Mutating a minibinder against a Venturia UBC core domain

The target is a UBC core domain-containing protein from Venturia.

Target sequence: MTDPFTAINKEVRTFQIAPPQHISAHPISLYTNPYLWTATITGPPNSPYAGGKFNLTLRLPEDYPTSAPDIRFETKIYHPNVNARGEVGMGTRMGLLTSFEVSKVLMVVYEVLIMPEVEDAVEKGVAEVYEEDLAEFEKVAGLWTRRFAMG

Starting binder sequence: MRRRERRRLRLRKMIERFISLLNTMSSEDAAEVFLLHFARLYEYSEEAGLDPKLLARLKRMFRRYRERGEEITKDEVIEILEELLERLRAS

Computed backbone of the complex, before any changes:
């Protein structure tokens, strides 16, 4: 079992050398607190989030990567799985991971942007629009992306 | 539009975006991402009323990995996702 600091440094190198496409991440201050990370997800192409840049904060647990980090969207987003405080409801998808490296966790977040997890929704009204009126959902999500995620 | 037709539209858009994502990845990463989302993809496809034979192929692909330890290639994943799209566009 790799200790947390070794695992953290491995992920720092992963994002420096071979980051997942559409995702960047790094510790805010590696020397001061390597457990606090900032990340940016570029909105998936051909989605209402396309062209948007979404900033997140991740707080890694002391037993990283055994337990999931705390994830918060800092950029406002219209999505069933992200609430107004930036908190995420993705437990079903996160529960499928066997370890919680930052790159894997952020890829799950990106994938939920593509494929909302309605059963984990933390914005029930948004989930209802997504299920009943996709055109309205994408219109509003696109408006929020232009307003909050492009500049 | 009926509930099934709405589900088909959402699933089509999801799969199109998913294929775009997987094409940016190595074969190993693409297979892993597909396997993480298998259960939800299967459920959405079932709710959208897709062909049971195609659903059985999805389940067999997952079992090859889960139960037999076989590797699943990116090409295999893309192939079945594109077949799902073909069925969704044909309706």
């Amino acid at each position: 079992m790799t200790d947390p600091f070794t695992a953290i440094n491995k992920e720092v190198r992963t994002f420096q050398i071979a980051p997942p496409q559409h995702i960047s991440a790094h510790p805010i201050s590696l020397y001061t607190n390597p457990y606090l990370w900032t990340a940016t997800i570029t909105g998936p192409p051909n989605s209402p989030y396309a062209g948007g840049k979404f900033n997140l904060t991740l707080r890694l647990p002391e037993d990283y990567p055994t337990s999931a980090p705390d994830i918060r969207f800092e950029t406002k987003i219209y999505h069933p799985n992200v609430n107004a405080r930036g908190e995420v409801g993705m437990g079903t998808r996160m529960g499928l991971l066997t370890s919680f490296e930052v790159s894997k966790v952020l890829m799950v977040v990106y994938e939920v942007l593509i494929m909302p997890e309605v059963e984990d929704a933390v914005e029930k009204g948004v989930a209802e629009v997504y299920e009943e009126d996709l055109a309205e959902f994408e219109k509003v999500a696109g408006l929020w992306t232009r307003r909050f995620a492009m500049g | 539009m009926r509930r099934r037709e709405r589900r088909r539209l959402r699933l089509r858009k999801m799969i199109e975006r998913f294929i775009s994502l997987l094409n940016t990845m190595s074969s190993e990463d693409a297979a892993e991402v597909f396997l993480l989302h298998f259960a939800r993809l299967y459920e959405y496809s079932e709710e959208a009323g897709l062909d049971p034979k195609l659903l059985a192929r999805l389940k067999r692909m997952f079992r090859r990995y889960r139960e037999r330890g076989e590797e699943i290639t990116k090409d295999e994943v893309i192939e079945i996702l594109e077949e799902l799209l073909e069925r969704l566009r044909a309706s």

All structures and binding effects described here are computed predictions, and none has been measured.

The first mutant changes T to S at binder position 24, and predicted binding is unchanged. T24, in helix 1, rests against the target's loop residue Q21, whereas serine hydrogen bonds to it. Either small hydroxyl side chain seems to fit, and the starting design remains the running best.

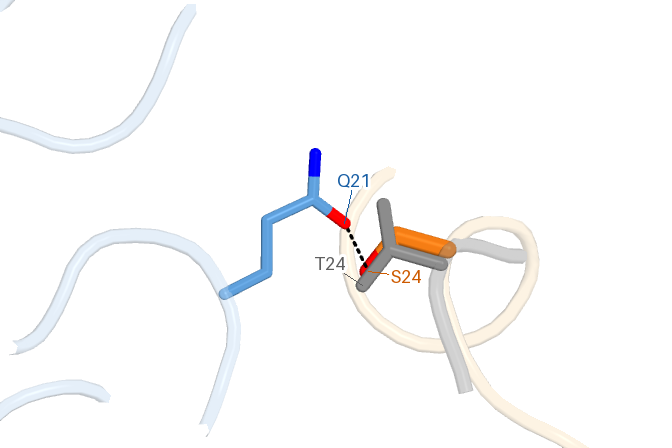
T to S at position 24 beside Q21, with the old side chain gray, the new one orange and target residues blue. Only one of the repeated predictions is pictured each time, with dashes for its possible hydrogen bonds; the text follows the consensus of the predictions, so the two can differ.

Changing R to H at position 40, in helix 2, is predicted to be damaging. Although arginine lies near the target's like-charged R93, it forms salt bridges with the target's E117 and E119. The shorter, mostly neutral histidine replaces these with a hydrogen bond to E117, and binder H37 loses its hydrogen bond to R93. This acidic loop probably favors a long, positive side chain.

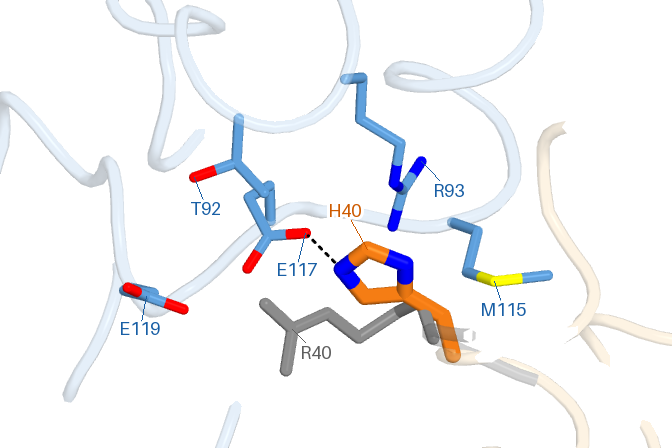
R to H at position 40, with target R93, E117 and E119.

With R to A at position 10 and L to Q at position 36, predicted binding is greatly reduced. R10 had lain against the target's Y130 and L134 and hydrogen bonded to its E131 backbone, while L36 met the target's L96 and L97. The mutant cannot be placed reliably, and the loss cannot be assigned to either mutation.

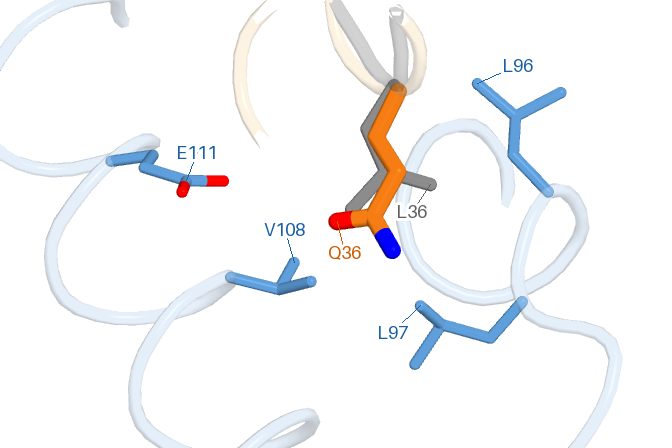
L to Q at position 36, laid onto the earlier design's pose, with target L96, L97, V108 and E111.

Pairing T to G at position 24 with H to K at position 37 is predicted to be severely damaging. Glycine removes the side chain touching target Q21 and tends to destabilize helices. Lysine replaces a histidine that hydrogen bonds to the target's R93 and E111, and might be repelled by R93. With no dependable pose, both explanations remain guesses.

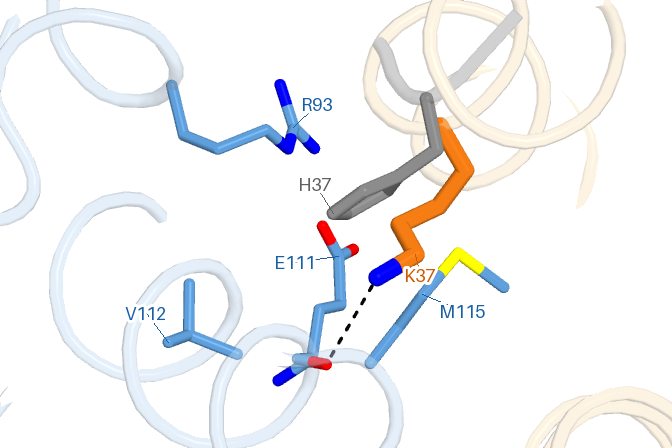
H to K at position 37, with target R93, E111 and M115.

Predicted binding is also sharply reduced by R to H at position 17 together with M to I at position 25. R17 had touched the target's N46, S47 and I114, hydrogen bonding to the N46 backbone and forming a salt bridge with E138. M25, in a binder loop, touched target M107. Histidine probably lacks arginine's reach, but the pose is uncertain and the isoleucine may contribute.

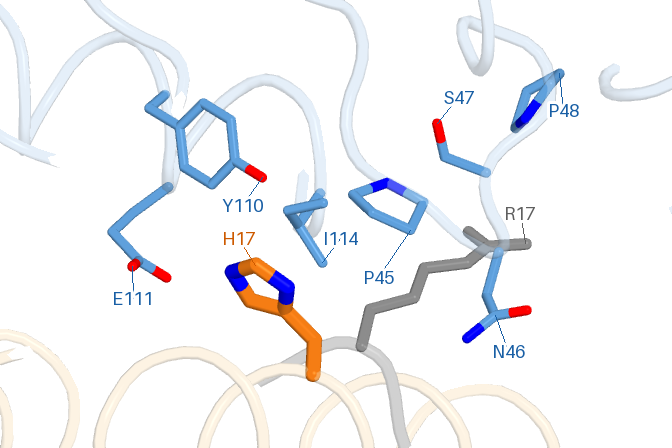
R to H at position 17, with target N46, S47 and I114.

E to D at position 32, in helix 2, is predicted to be tolerated. Glutamate only grazes the target's K104, and the shorter aspartate makes no lasting contact, so there appears to be little to lose.

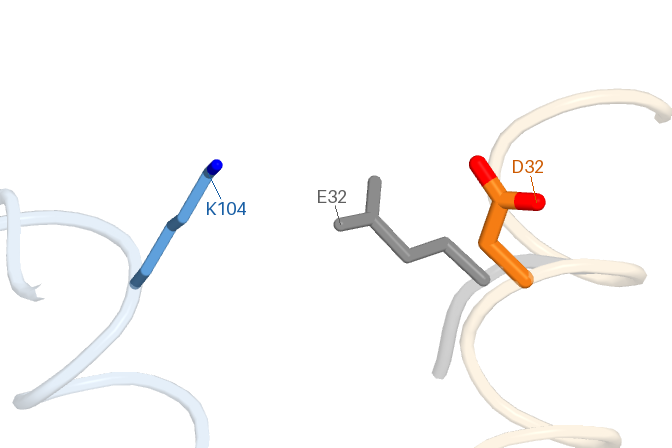
E to D at position 32, near target K104.

For R to Y at position 10, predicted binding is reduced, and the mutant has no reliable pose. A rigid ring may be unable to copy arginine, which lays its flexible stem along the target's Y130 and L134 while bonding to the E131 backbone.

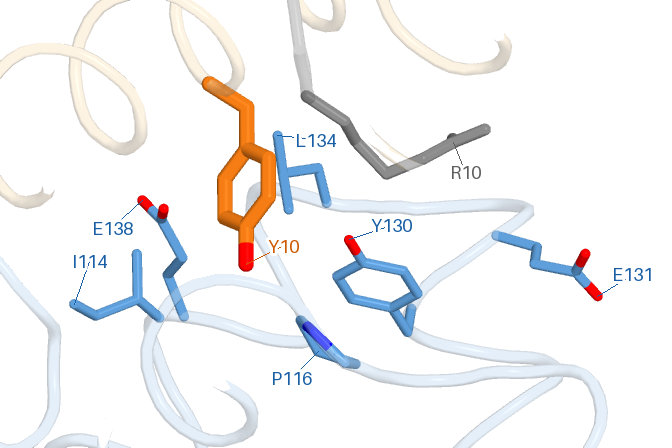
R to Y at position 10, with target Y130, E131 and L134.

M to S at position 14, in helix 1, is predicted to be advantageous. Methionine sat against the target's M115 and Y130. Serine keeps the M115 contact and adds a hydrogen bond to the target's I114 backbone, which plausibly outweighs the lost Y130 contact and a lost bond between binder H37 and target R93. This mutant becomes the running best.

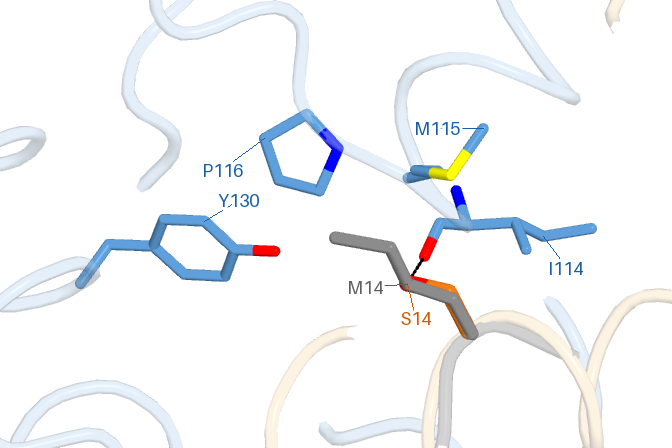
M to S at position 14, with target I114, M115 and Y130.

When L becomes I at position 9, in helix 1, predicted binding is reduced. Leucine lies against the target's L134, but isoleucine, branching closer to the backbone, hardly reaches it. Shape seems to matter as well as hydrophobicity, and the return of binder H37's bond to target R93 does not compensate.

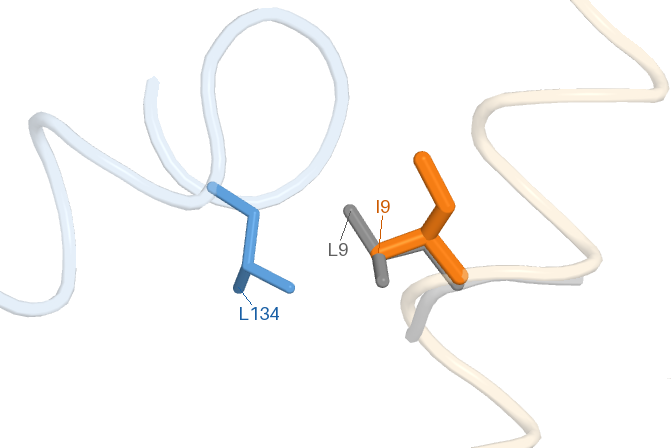
L to I at position 9, beside target L134.

The mutant with R to K at both positions 10 and 40 is predicted to be strongly damaging. K10 still touches the target's Y130 and L134 but loses the E131 backbone bond. K40 keeps the salt bridge to target E117, loses that to E119, and shifts from T92 and R93 to M115. Binder R6, S14 and Y44 also lose polar contacts. Charge alone apparently cannot replace arginine's broad hydrogen bonding group at one or both sites.

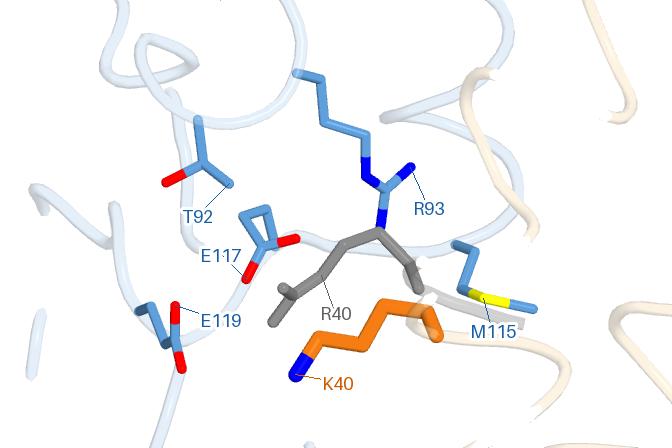
R to K at position 40, with target R93, M115, E117 and E119.

D to Q at position 29 leaves predicted binding unchanged. Neither side chain at this helix 2 position keeps in contact with the target, which likely explains the indifference.

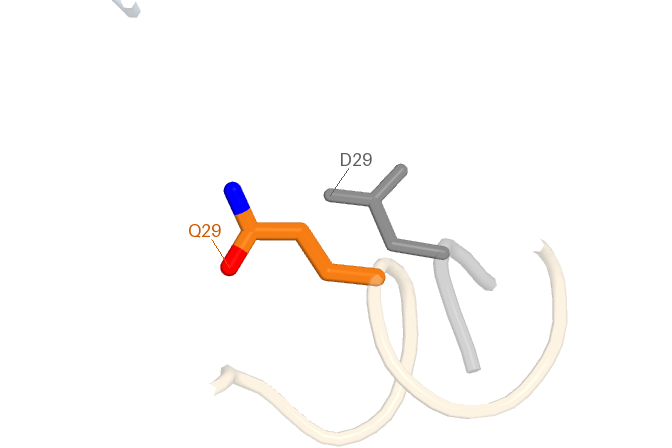
D to Q at position 29, with no target residue close enough to draw.

With L to R at position 36, predicted binding is greatly improved. Arginine preserves leucine's contacts with the target's L96 and L97, reaches V108 and forms a salt bridge with E111. Its stem seems to serve the hydrophobic patch while its tip pairs with the neighboring acid. Elsewhere, binder L21 and H37 gain contacts with target M107 and M115, respectively, while R40 and Y44 give up contacts with target R93 and P116. This mutant, carrying S14 and R36, is now the running best.

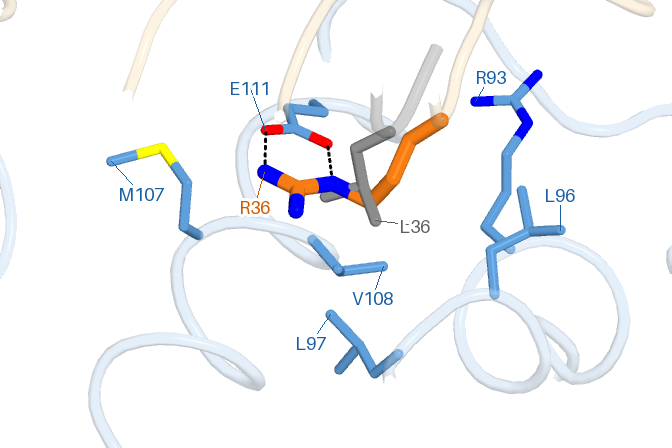
L to R at position 36, with target L96, L97, V108 and E111.

Combining R to D at position 6 with R to A at position 10 is predicted to be damaging. Both helix 1 arginines had hydrogen bonded to the target's E131 backbone. D6 moves from target E131 and E132 to L134, bonding to its backbone, while A10 retains only Y130 and L134. Losing hold of E131 may explain the result, though the mutations' separate effects are unknown.

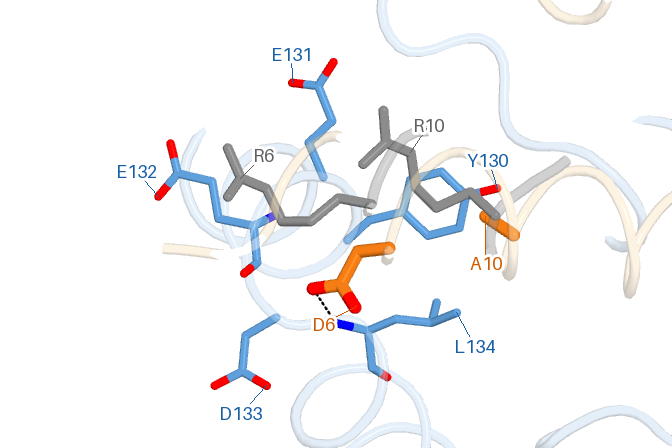
R to D at position 6 and R to A at position 10, with target Y130, E131, E132 and L134.

R to P at position 10 reduces predicted binding. Proline touches the target's Y130 and L134 but loses the E131 backbone bond, and may strain helix 1. New contacts elsewhere, including a salt bridge from binder R7 to E131, do not rescue it. Every replacement of R10 so far is consistent with that backbone bond mattering.

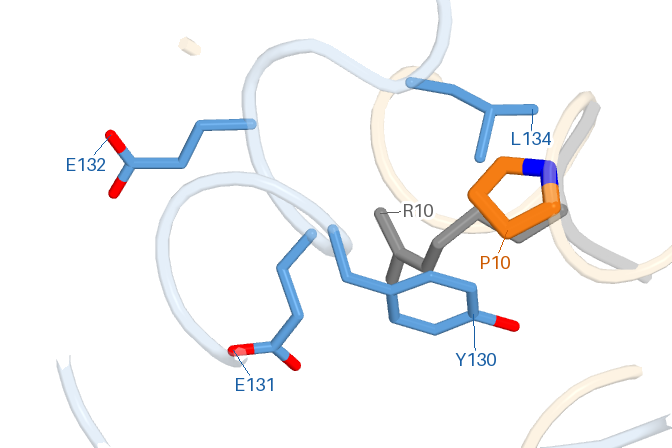
R to P at position 10, with target Y130, E131 and L134.

S to L at position 20 together with H to V at position 37 is predicted to be advantageous. In helix 1, serine only brushed the target's N46, whereas leucine settles against P45. In helix 2, valine gives up histidine's contacts with target R93 and E111 but keeps M115, which binder R40 now also touches. Better nonpolar packing may be responsible, though neither mutation is tested alone. Both join the running best.

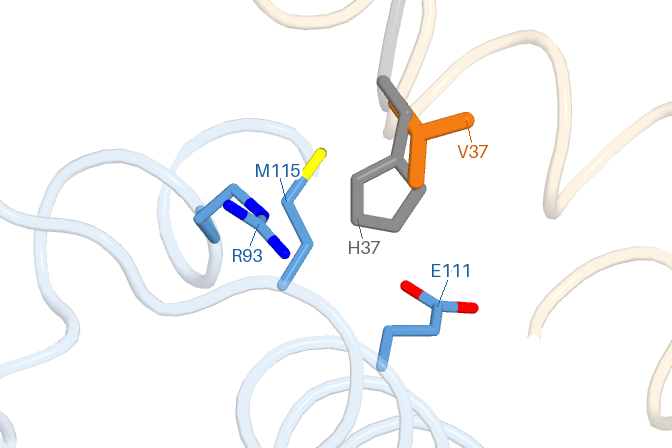
H to V at position 37, with target R93, E111 and M115.

The best design overall carries S14, L20, R36 and V37. Its interface is modelled with confidence, and its predicted binding is greatly improved over the start.

Final binder sequence: MRRRERRRLRLRKSIERFILLLNTMSSEDAAEVFLRVFARLYEYSEEAGLDPKLLARLKRMFRRYRERGEEITKDEVIEILEELLERLRAS

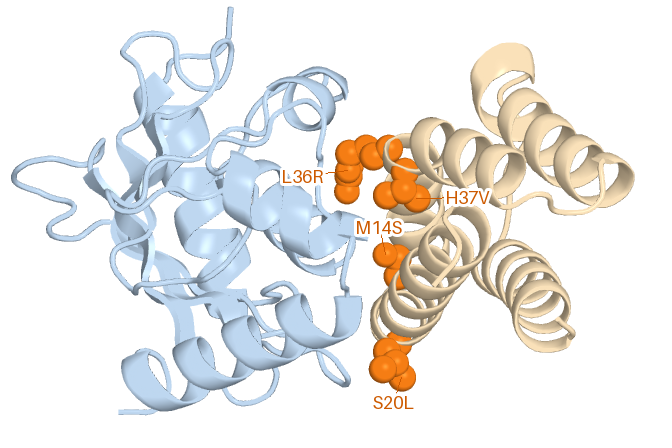
The final complex, with the target pale blue, the binder pale orange and side chains that differ from the start as orange spheres.

Against this target, the predictions favor arginines that combine packing with polar bonds: binder R36 across target L96, L97 and V108 to E111, R10 at the E131 backbone, and R40 toward E117. R17, which links the target's N46 and E138, also looks worth keeping, though it is never changed alone. Position 14 favors a small hydroxyl that can bond to the target's I114 backbone, and position 9 favors leucine against L134.

Binder F18, L21, M25 and Y44 cover the target's hydrophobic surface around M107, I114 and M115, and nonpolar side chains at positions 20 and 37 are favored as a pair. Positions 24, 29 and 32 tolerate the mild single changes tried. The predictions argue against replacing R10, putting histidine at 40 or isoleucine at 9, and swapping R10 and R40 together for lysine.